The target was a bacterial nitroreductase family protein.

Target sequence: MELEDAIVKRRSVKKFDPEFHLNDAQVERLIALALLSPTAFNIQNWRFLWLSDLDLRLEFRKIAWDQAQVTDASAFILIAADLKAWDRDPERYWRAQPDFAKTVVPAMGQYYRGKERIQRDEAMRSAGIAAQTLMLAAKGMGLDSCPMTGFNCDAAGLLVKLPKDYCLTMAVAIGRALEPANARGGQLPLSEVFFKNRFP

Starting binder sequence: GEEDLNPEEREKLEKASEKLVEAVDGILQDAMADGGMEPEEVMKHLEAAVAFLAEQYGLNPKATEALRERLMEELKKR

Computed backbone of the complex, before any changes:
């Protein structure tokens, strides 16, 4: 599927075919494509958790208010972020360009150290970019997806043993649509959301 | 109704009710994110939230029905 078609056709599908399966290689390819998303300082602070165990997905479905895509989609990916990724051996983010690490690592530390709001902003930004890349990659492979944010985050963190300095950002269900997505509510006119030079 | 609950049962109801608003918001956020979910389907998820919170906080049947009544009151505000 061409990229523009994937962008036009991607929707948030609520009903997935429970008999449609993905193998490990397909899920890993989807994640590998999502990892090509850009991040500030190449910090790659996203942490993807694939819930493949049916008992675990059944427990998560309760936490997600009985939303069927949690169990019925072929793959269910929970996206977390490490809020302290800037301080976890950050030279490794520049392994392919080690000369840049000498400048970038100190700059990254200065930018994030002691600044919890900025750390969290980066986590949400990175996760959002990666999640959309993941959903477009799924559409390009002929699959369907559903992003989710409304689940009980505290219960989800306990269920998956979320590490201390991680935050949950969102989840993505991936599979084959059993039904079309619900109709769009509408798009704001371009003139309301796109401006030149200054805001009115 | 709620007047029939002893103090321990009422405390559990109040704790569950504190989480009810968060559950309603989360359900509506997902239901309306990229398309509009029909009200009947939304209600199924709202009832699942009542069941989840009732179990999480150990509500008996009287307290669970009281939680459901609070859900209906919350929906009227919206």
């Amino acid at each position: 599927m061409e990229l523009e078609d994937a962008i036009v056709k991607r929707r948030s599908v609520k009903k997935f075919d429970p008999e449609f399966h993905l193998n490990d290689a397909q899920v890993e390819r989807l994640i590998a494509l999502a990892l090509l998303s850009p991040t500030a300082f190449n910090i790659q602070n996203w942490r993807f958790l694939w819930l493949s165990d049916l008992d675990l997905r059944l427990e998560f479905r309760k936490i997600a208010w009985d939303q069927a895509q949690v169990t019925d989609a072929s793959a269910f990916i929970l996206i977390a972020a490490d809020l302290k990724a800037w301080d976890r051996d950050p030279e490794r983010y520049w392994r392919a360009q080690p000369d840049f690490a000498k400048t970038v690592v100190p700059a990254m530390g200065q930018y994030y150290r002691g600044k919890e709001r900025i750390q969290r902003d980066e986590a949400m930004r990175s996760a959002g970019i990666a999640a959309q890349t993941l959903m477009l990659a799924a559409k390009g492979m002929g699959l369907d997806s559903c992003p989710m944010t409304g689940f009980n985050c505290d219960a989800a963190g306990l269920l998956v043993k979320l590490p201390k300095d991680y935050c949950l950002t969102m989840a993505v269900a991936i599979g084959r649509a059993l039904e079309p997505a619900n109709a769009r509510g509408g798009q704001l006119p371009l003139s309301e959301v796109f401006f030149k030079n200054r805001f009115p | 109704g709620e007047e029939d609950l002893n103090p321990e049962e009422r405390e559990k109801l109040e704790k569950a009710s504190e989480k009810l608003v968060e559950a309603v918001d989360g359900i509506l956020q997902d239901a309306m994110a990229d398309g509009g979910m029909e009200p009947e389907e939304v209600m199924k998820h709202l009832e699942a939230a009542v069941a989840f919170l009732a179990e999480q906080y150990g509500l008996n049947p009287k307290a669970t029905e009281a939680l459901r009544e609070r859900l209906m009151e919350e929906l009227k505000k919206r």

All structures and binding changes described here were computed, and none was measured.

## Design 1

For Ile27Lys, Gly35Gln and Phe52Gln, the predicted verdict on binding was strongly unfavorable. No reliable complex emerged, so the starting binder remained the template, the best design so far. Helical Ile27 and Phe52 had both rested against target Trp65, and polar replacements may have weakened this hydrophobic contact.

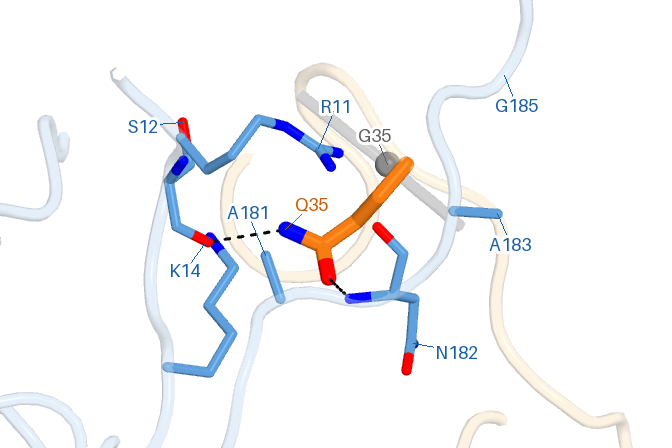
Gly35Gln near target Arg11, Asn182 and Ala183, with the old side chain in gray, the new in orange and target residues in blue. The close-ups each come from a single predicted structure, whose polar contacts are dashed; the text counts only contacts that most of the models share.

## Design 2

When Gly26Thr, Ile27Val and Gly35Gln were introduced, predicted binding was greatly weakened, with no dependable pose. Gly26 had grazed target Gly150, and Ile27 had met target Trp65. Loop residue Gly35 lay near target Arg11 and Asn182 to Arg184, where a side chain may not fit.

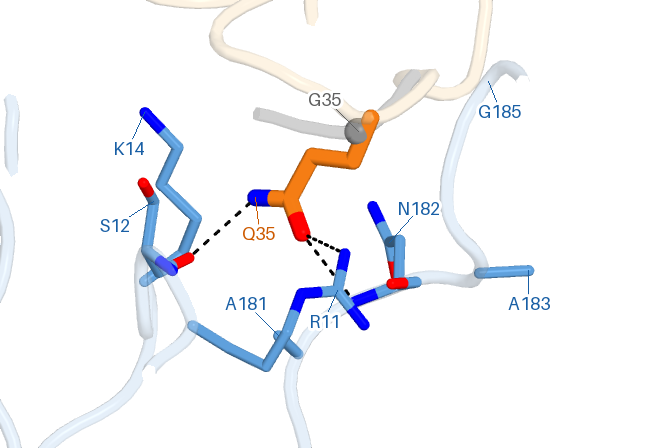
Gly35Gln beside target Arg11, Ser12 and Asn182.

## Design 3

With Ala23Leu and Met37Phe, modelled recognition of the target was far poorer than for the template. Ala23 in the first helix had touched target Trp65, and Met37 in the loop had lain along target Lys14. Either replacement might have been too bulky, but no reliable structure showed which.

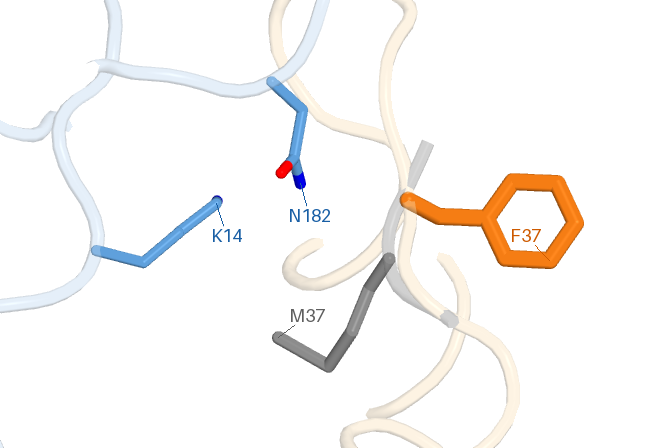
Met37Phe with target Lys14 and Asn182.

## Design 4

The predicted effect of Asp34Tyr and Gly36Ser on target engagement was a large reduction, and the binder could not be placed reliably. Loop residue Asp34 had formed salt bridges with target Arg10, Arg11 and Arg184 and hydrogen bonds with target Ser12. Neutral tyrosine probably could not satisfy this basic site. Gly36 had made a backbone hydrogen bond with target Ala183.

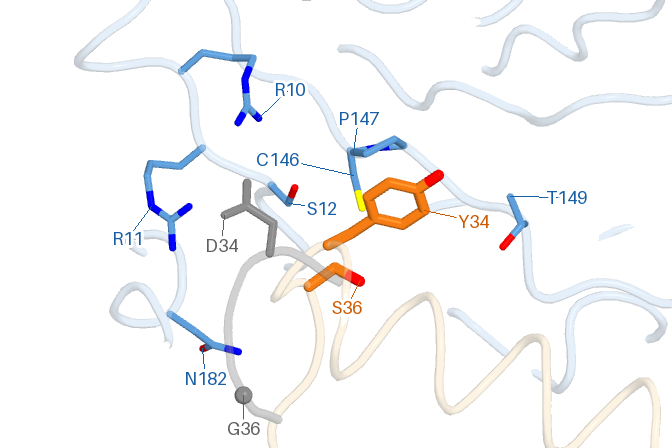
Asp34Tyr and Gly36Ser near target Arg10, Arg11, Ser12 and Asn182.

## Design 5

Following Asp30Asn and Asp34Tyr, computed affinity decreased sharply, without a trustworthy pose. Asp30 in the first helix had hydrogen-bonded to target Gln67, Thr149 and the Gly150 backbone. Asparagine turns an accepting oxygen into a donor group, but its effect could not be separated from the loss of Asp34.

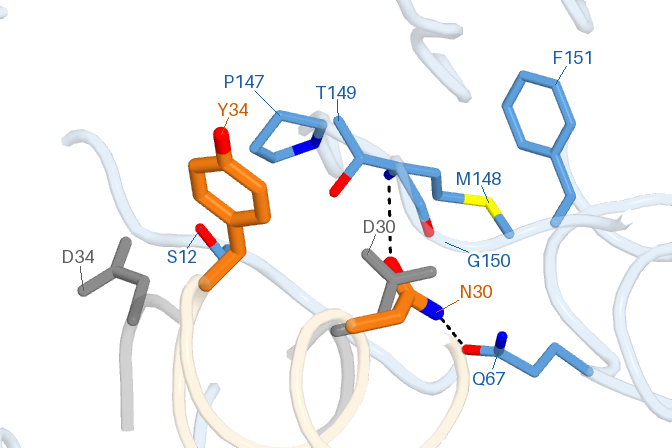
Asp30Asn and Asp34Tyr with target Ser12, Gln67, Thr149 and Gly150.

## Design 6

The affinity of the Ala33Trp, Phe52Asp variant was estimated to be lower than the template's. Loop residue Ala33 had made no stable contact, whereas Trp33 lay against target Pro147, Met148 and Thr149 and hydrogen-bonded to the Pro147 backbone. However, Phe52 had covered target Lys62, Ile63 and Trp65, and Asp52 hardly reached that surface. This loss, with a negative charge placed near target Asp66, probably outweighed the gain.

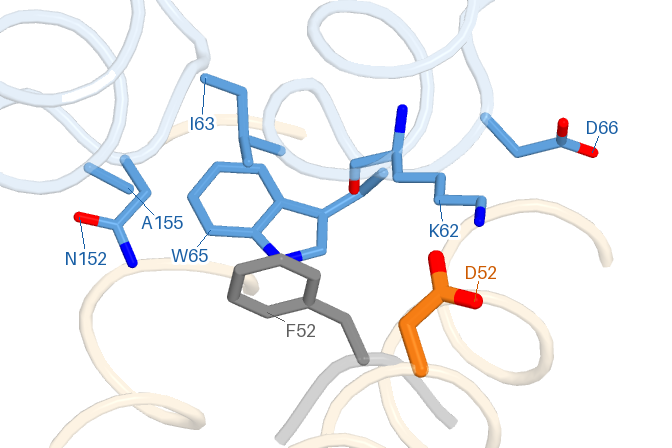
Phe52Asp with target Lys62, Ile63, Trp65 and Asp66.

## Design 7

For Ala23Met and Phe52Met, the computed verdict was strongly unfavorable. Both methionines still touched target Trp65, but position 52 lost target Ile63. Binder Glu22 gained contacts with target Trp65 and Asn152, while hydrogen bonds from binder Asp30 to target Thr149 and binder His45 to the target Trp65 backbone disappeared, suggesting that the binder had shifted.

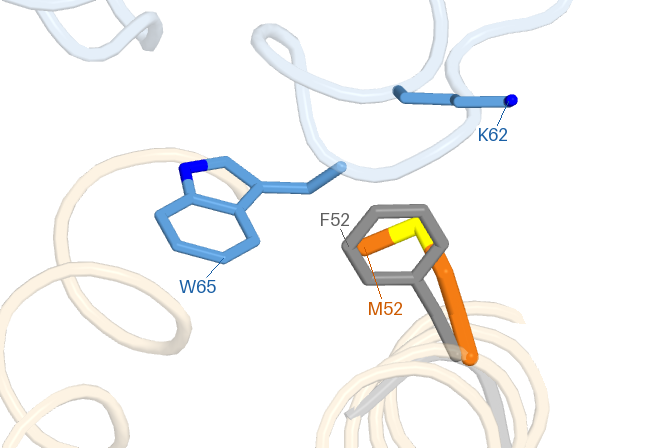
Phe52Met with target Lys62 and Trp65, with the old binder laid onto the new pose.

## Design 8

Introducing Ala23Ile, Gly35Val and Gly36Asp greatly weakened predicted binding and left no credible complex. Isoleucine added branched bulk beside target Trp65. The glycines had lain next to target Asn182 to Arg184, and replacing them may have restricted the backbone of the binder's loop.

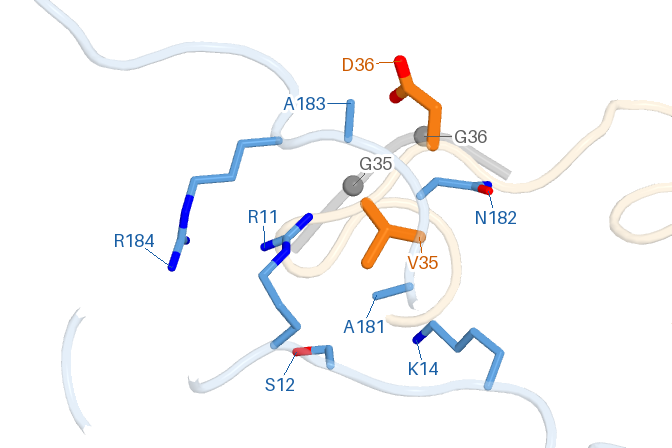
Gly35Val and Gly36Asp near target Arg11, Asn182, Ala183 and Arg184.

## Design 9

With Gly36Asn and Phe52Leu, predicted recognition was much poorer than for the template. Position 36 exchanged its backbone hydrogen bond with target Ala183 for one with target Asn182. Leu52 retained target Lys62 and Trp65 but lost Ile63, and binder Ala48 lost target Trp65. These modest changes did not explain so large a decline.

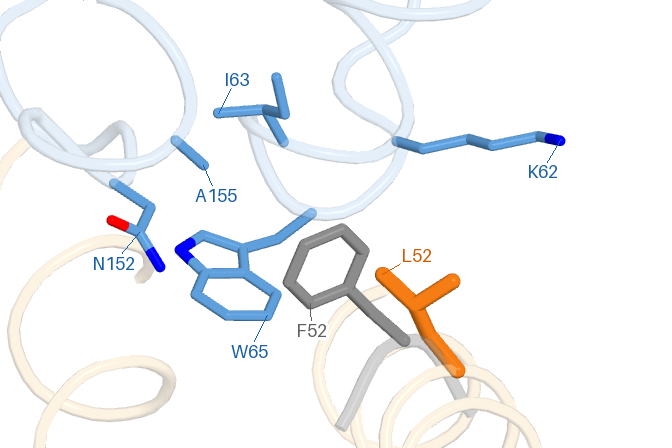
Phe52Leu with target Lys62, Ile63 and Trp65.

## Design 10

The modelled effect of Ala23Val and Gly26Ile was a large reduction in engagement, with no reliable pose. The original small residues had faced target Trp65 and Gly150, respectively. Both replacements branch at the beta carbon, which may have crowded the target or destabilized the first helix.

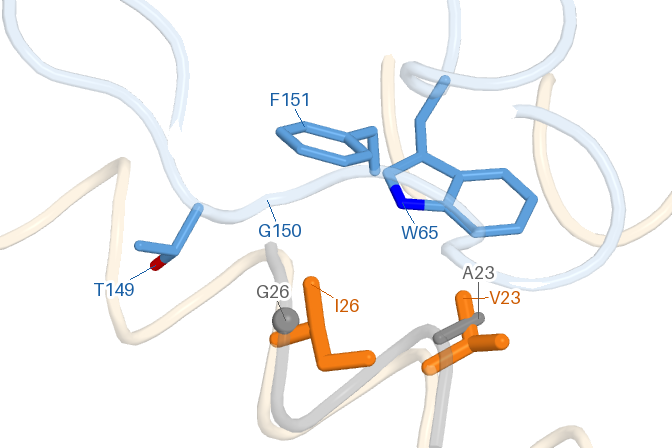
Gly26Ile and Ala23Val with target Trp65, Gly150 and Phe151.

## Design 11

After Asp34Tyr and Gln56Asp, predicted affinity fell steeply, and the binder's placement was uncertain. Gln56 in the second helix had only brushed target Asn152, so removal of the Asp34 carboxylate from the target's arginines was the likelier cause.

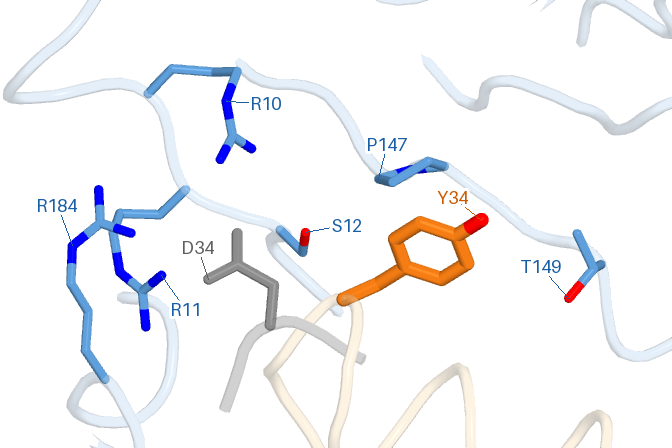
Asp34Tyr with target Arg10, Arg11, Ser12 and Arg184.

## Design 12

The Ile27Val, Ala48Glu variant had a lower estimated affinity than the template. Val27 kept the contact with target Trp65. Ala48 in the second helix had also touched that ring, but Glu48 lay against target Asp66, where the like charges probably repelled each other.

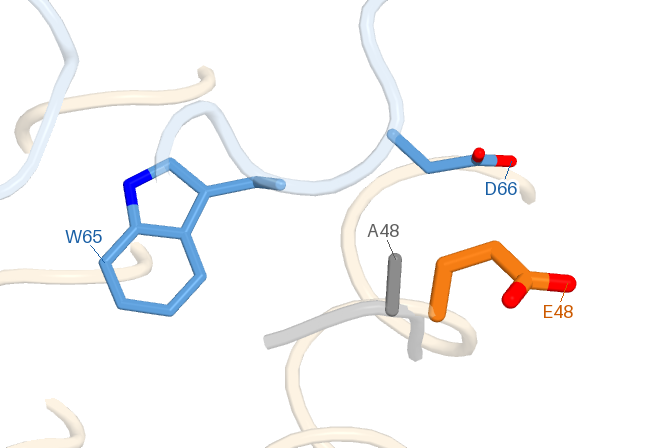
Ala48Glu with target Trp65 and Asp66.

## Design 13

For Gly26Leu and Phe52Ile, the predicted verdict was favorable, and this design became the template. Where Gly26 had only grazed target Gly150, Leu26 reached target Trp65, Gly150 and Phe151. Ile52 kept target Lys62 and Trp65 but lost Ile63, and binder Leu53 gained target Trp65. Leucine, which suits a helix better than the threonine or isoleucine tried at position 26, plausibly filled a hydrophobic gap, although neither substitution was tested alone.

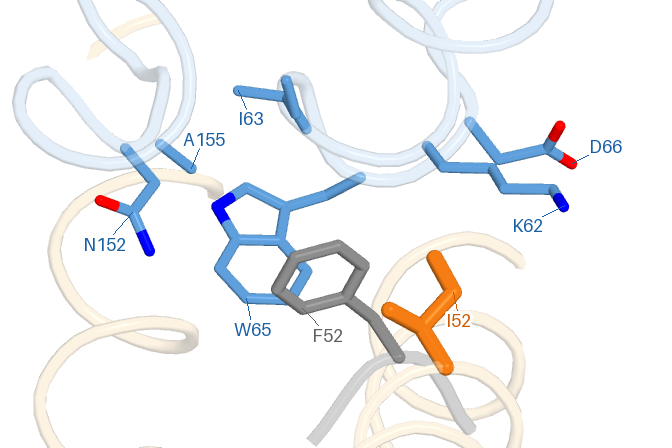
Phe52Ile with target Lys62, Ile63 and Trp65.

## Design 14

When Asp34Gln and His45Asp were introduced into the new template, computed binding was greatly weakened, and no dependable complex was obtained. Glutamine lacks the charge with which Asp34 had engaged the target's arginines. His45 in the second helix had hydrogen-bonded to the target Trp65 backbone and touched target Gln67, roles that a short acid might not fill.

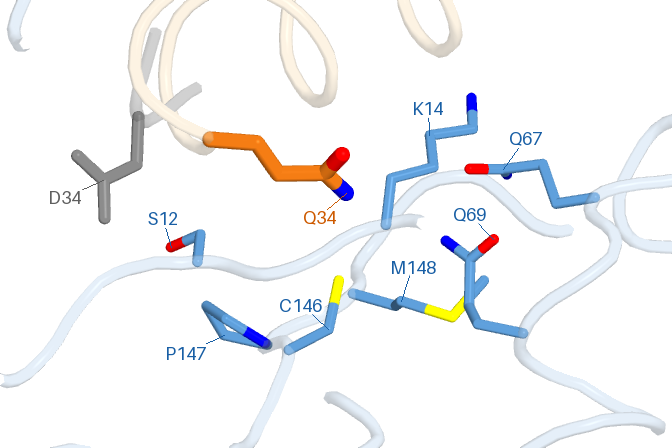
Asp34Gln with target Ser12, Lys14 and Pro147.

## Design 15

With Gly36Lys and Met37Glu, modelled recognition was poorer than for the template. Lys36 lost the backbone hydrogen bond to target Ala183 and scarcely met the target, whereas Glu37 preserved the contact with target Lys14. Replacement of the glycine therefore seemed the more probable cause.

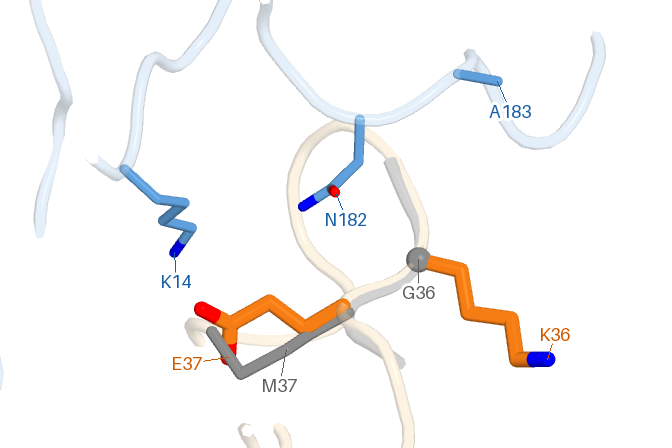
Met37Glu and Gly36Lys with target Lys14, Asn182 and Ala183.

## Design 16

The predicted effect of Ala33Trp and Met37Glu was improved engagement, and both were carried into the template. Unlike alanine, Trp33 covered target Pro147 to Thr149 and hydrogen-bonded to the Pro147 backbone. Glu37 added a salt bridge to the existing contact with target Lys14. Binder Asp34 gained a backbone hydrogen bond with target Gly185, while Gly36 lost its bond to target Ala183. The result suggested that Phe52Asp and Gly36Lys had been the liabilities in designs 6 and 15.

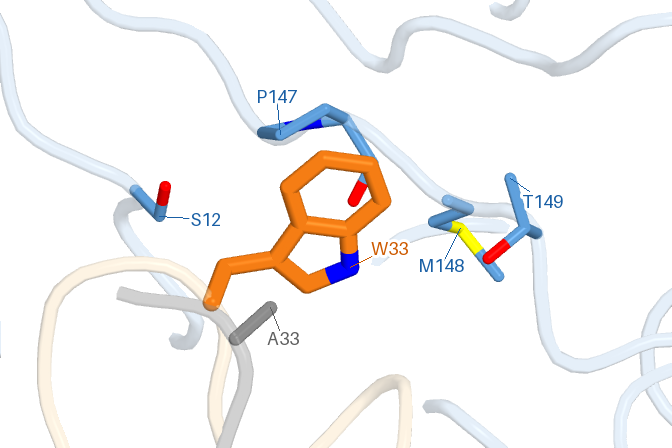
Ala33Trp with target Pro147, Met148 and Thr149.

## Design 17

Following Ala23Asp and Ile52Gln, predicted affinity was essentially maintained, and the template was not replaced. Asp23 still touched target Trp65. Gln52 traded nonpolar contacts with target Lys62 and Trp65 for a hydrogen bond to the Lys62 backbone, and binder Leu26 lost target Gly150 and Phe151. The gains and losses apparently balanced.

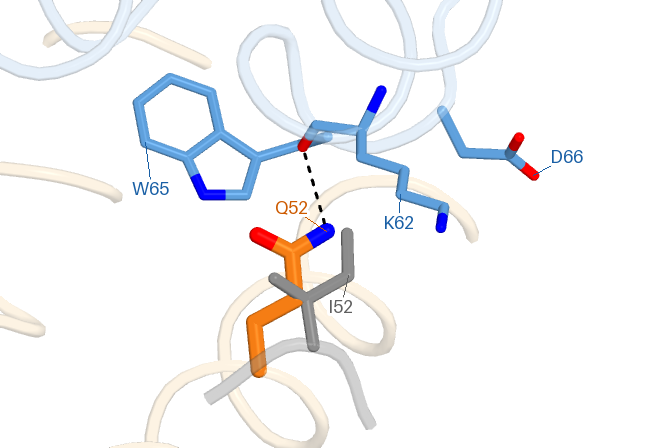
Ile52Gln with target Lys62, Trp65 and Asp66.

## Design 18

The affinity of the Ala23Asp, Glu38Asp, Ile52Asn variant was estimated to be higher than the template's, and all three substitutions were retained. Asp23 stayed against target Trp65. In the loop, Asp38 hydrogen-bonded to target Asn182, whereas Glu38 had made no lasting contact. Asn52 gave up target Trp65 but both touched target Lys62 and hydrogen-bonded to its backbone, and binder Glu55 gained a salt bridge with that lysine. The advantage over design 17 lay in Asp38, Asn52 or both, perhaps because shorter side chains held their polar groups more precisely.

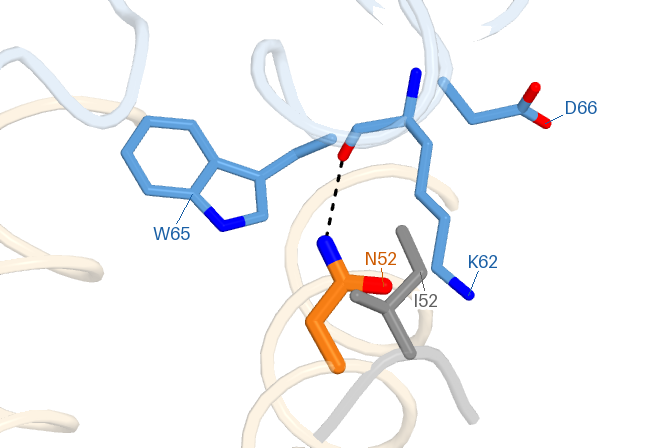
Ile52Asn with target Lys62, Trp65 and Asp66.

## Final design and target preferences

Design 18 was the best overall, with a confidently modelled interface and much stronger predicted binding than the starting binder. It carried Ala23Asp, Gly26Leu, Ala33Trp, Met37Glu, Glu38Asp and Phe52Asn.

Final binder sequence: GEEDLNPEEREKLEKASEKLVEDVDLILQDAMWDGGEDPEEVMKHLEAAVANLAEQYGLNPKATEALRERLMEELKKR

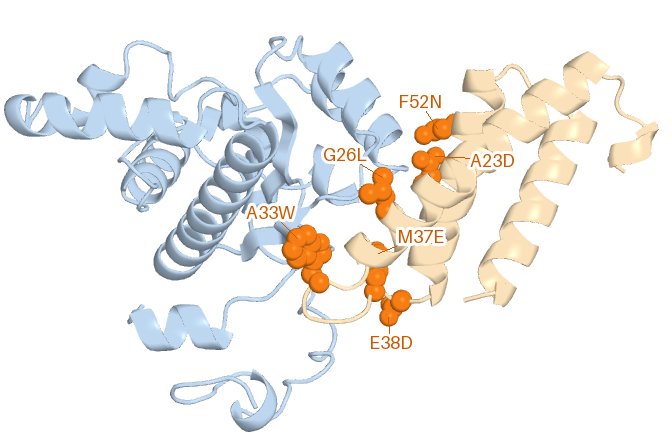
The whole final complex, with the target in pale blue, the binder in pale orange and side chains that differ from the start as orange spheres.

The predictions favored an acidic binder loop, with Asp34 at target Arg10, Arg11 and Ser12, Glu37 beside target Lys14, and Asp38 at target Asn182. They also favored a large aromatic residue at binder position 33 and the hydrogen-bonding Asp30, both against the target's Pro147 to Gly150 segment. Target Trp65 was best surrounded by binder Leu26, Ile27, Ala48 and Ala49, with alanine or aspartate at position 23 and His45 bonding to the tryptophan's backbone. Position 52 accommodated phenylalanine, isoleucine or a neutral amide able to reach the target Lys62 backbone.

The predictions disfavored replacing binder Asp34, Gly35 or Gly36, enlarging position 23 with hydrophobic residues, and placing acids at positions 48 or 52 near target Asp66. Because substitutions were always made in combination, each of these preferences remained an inference.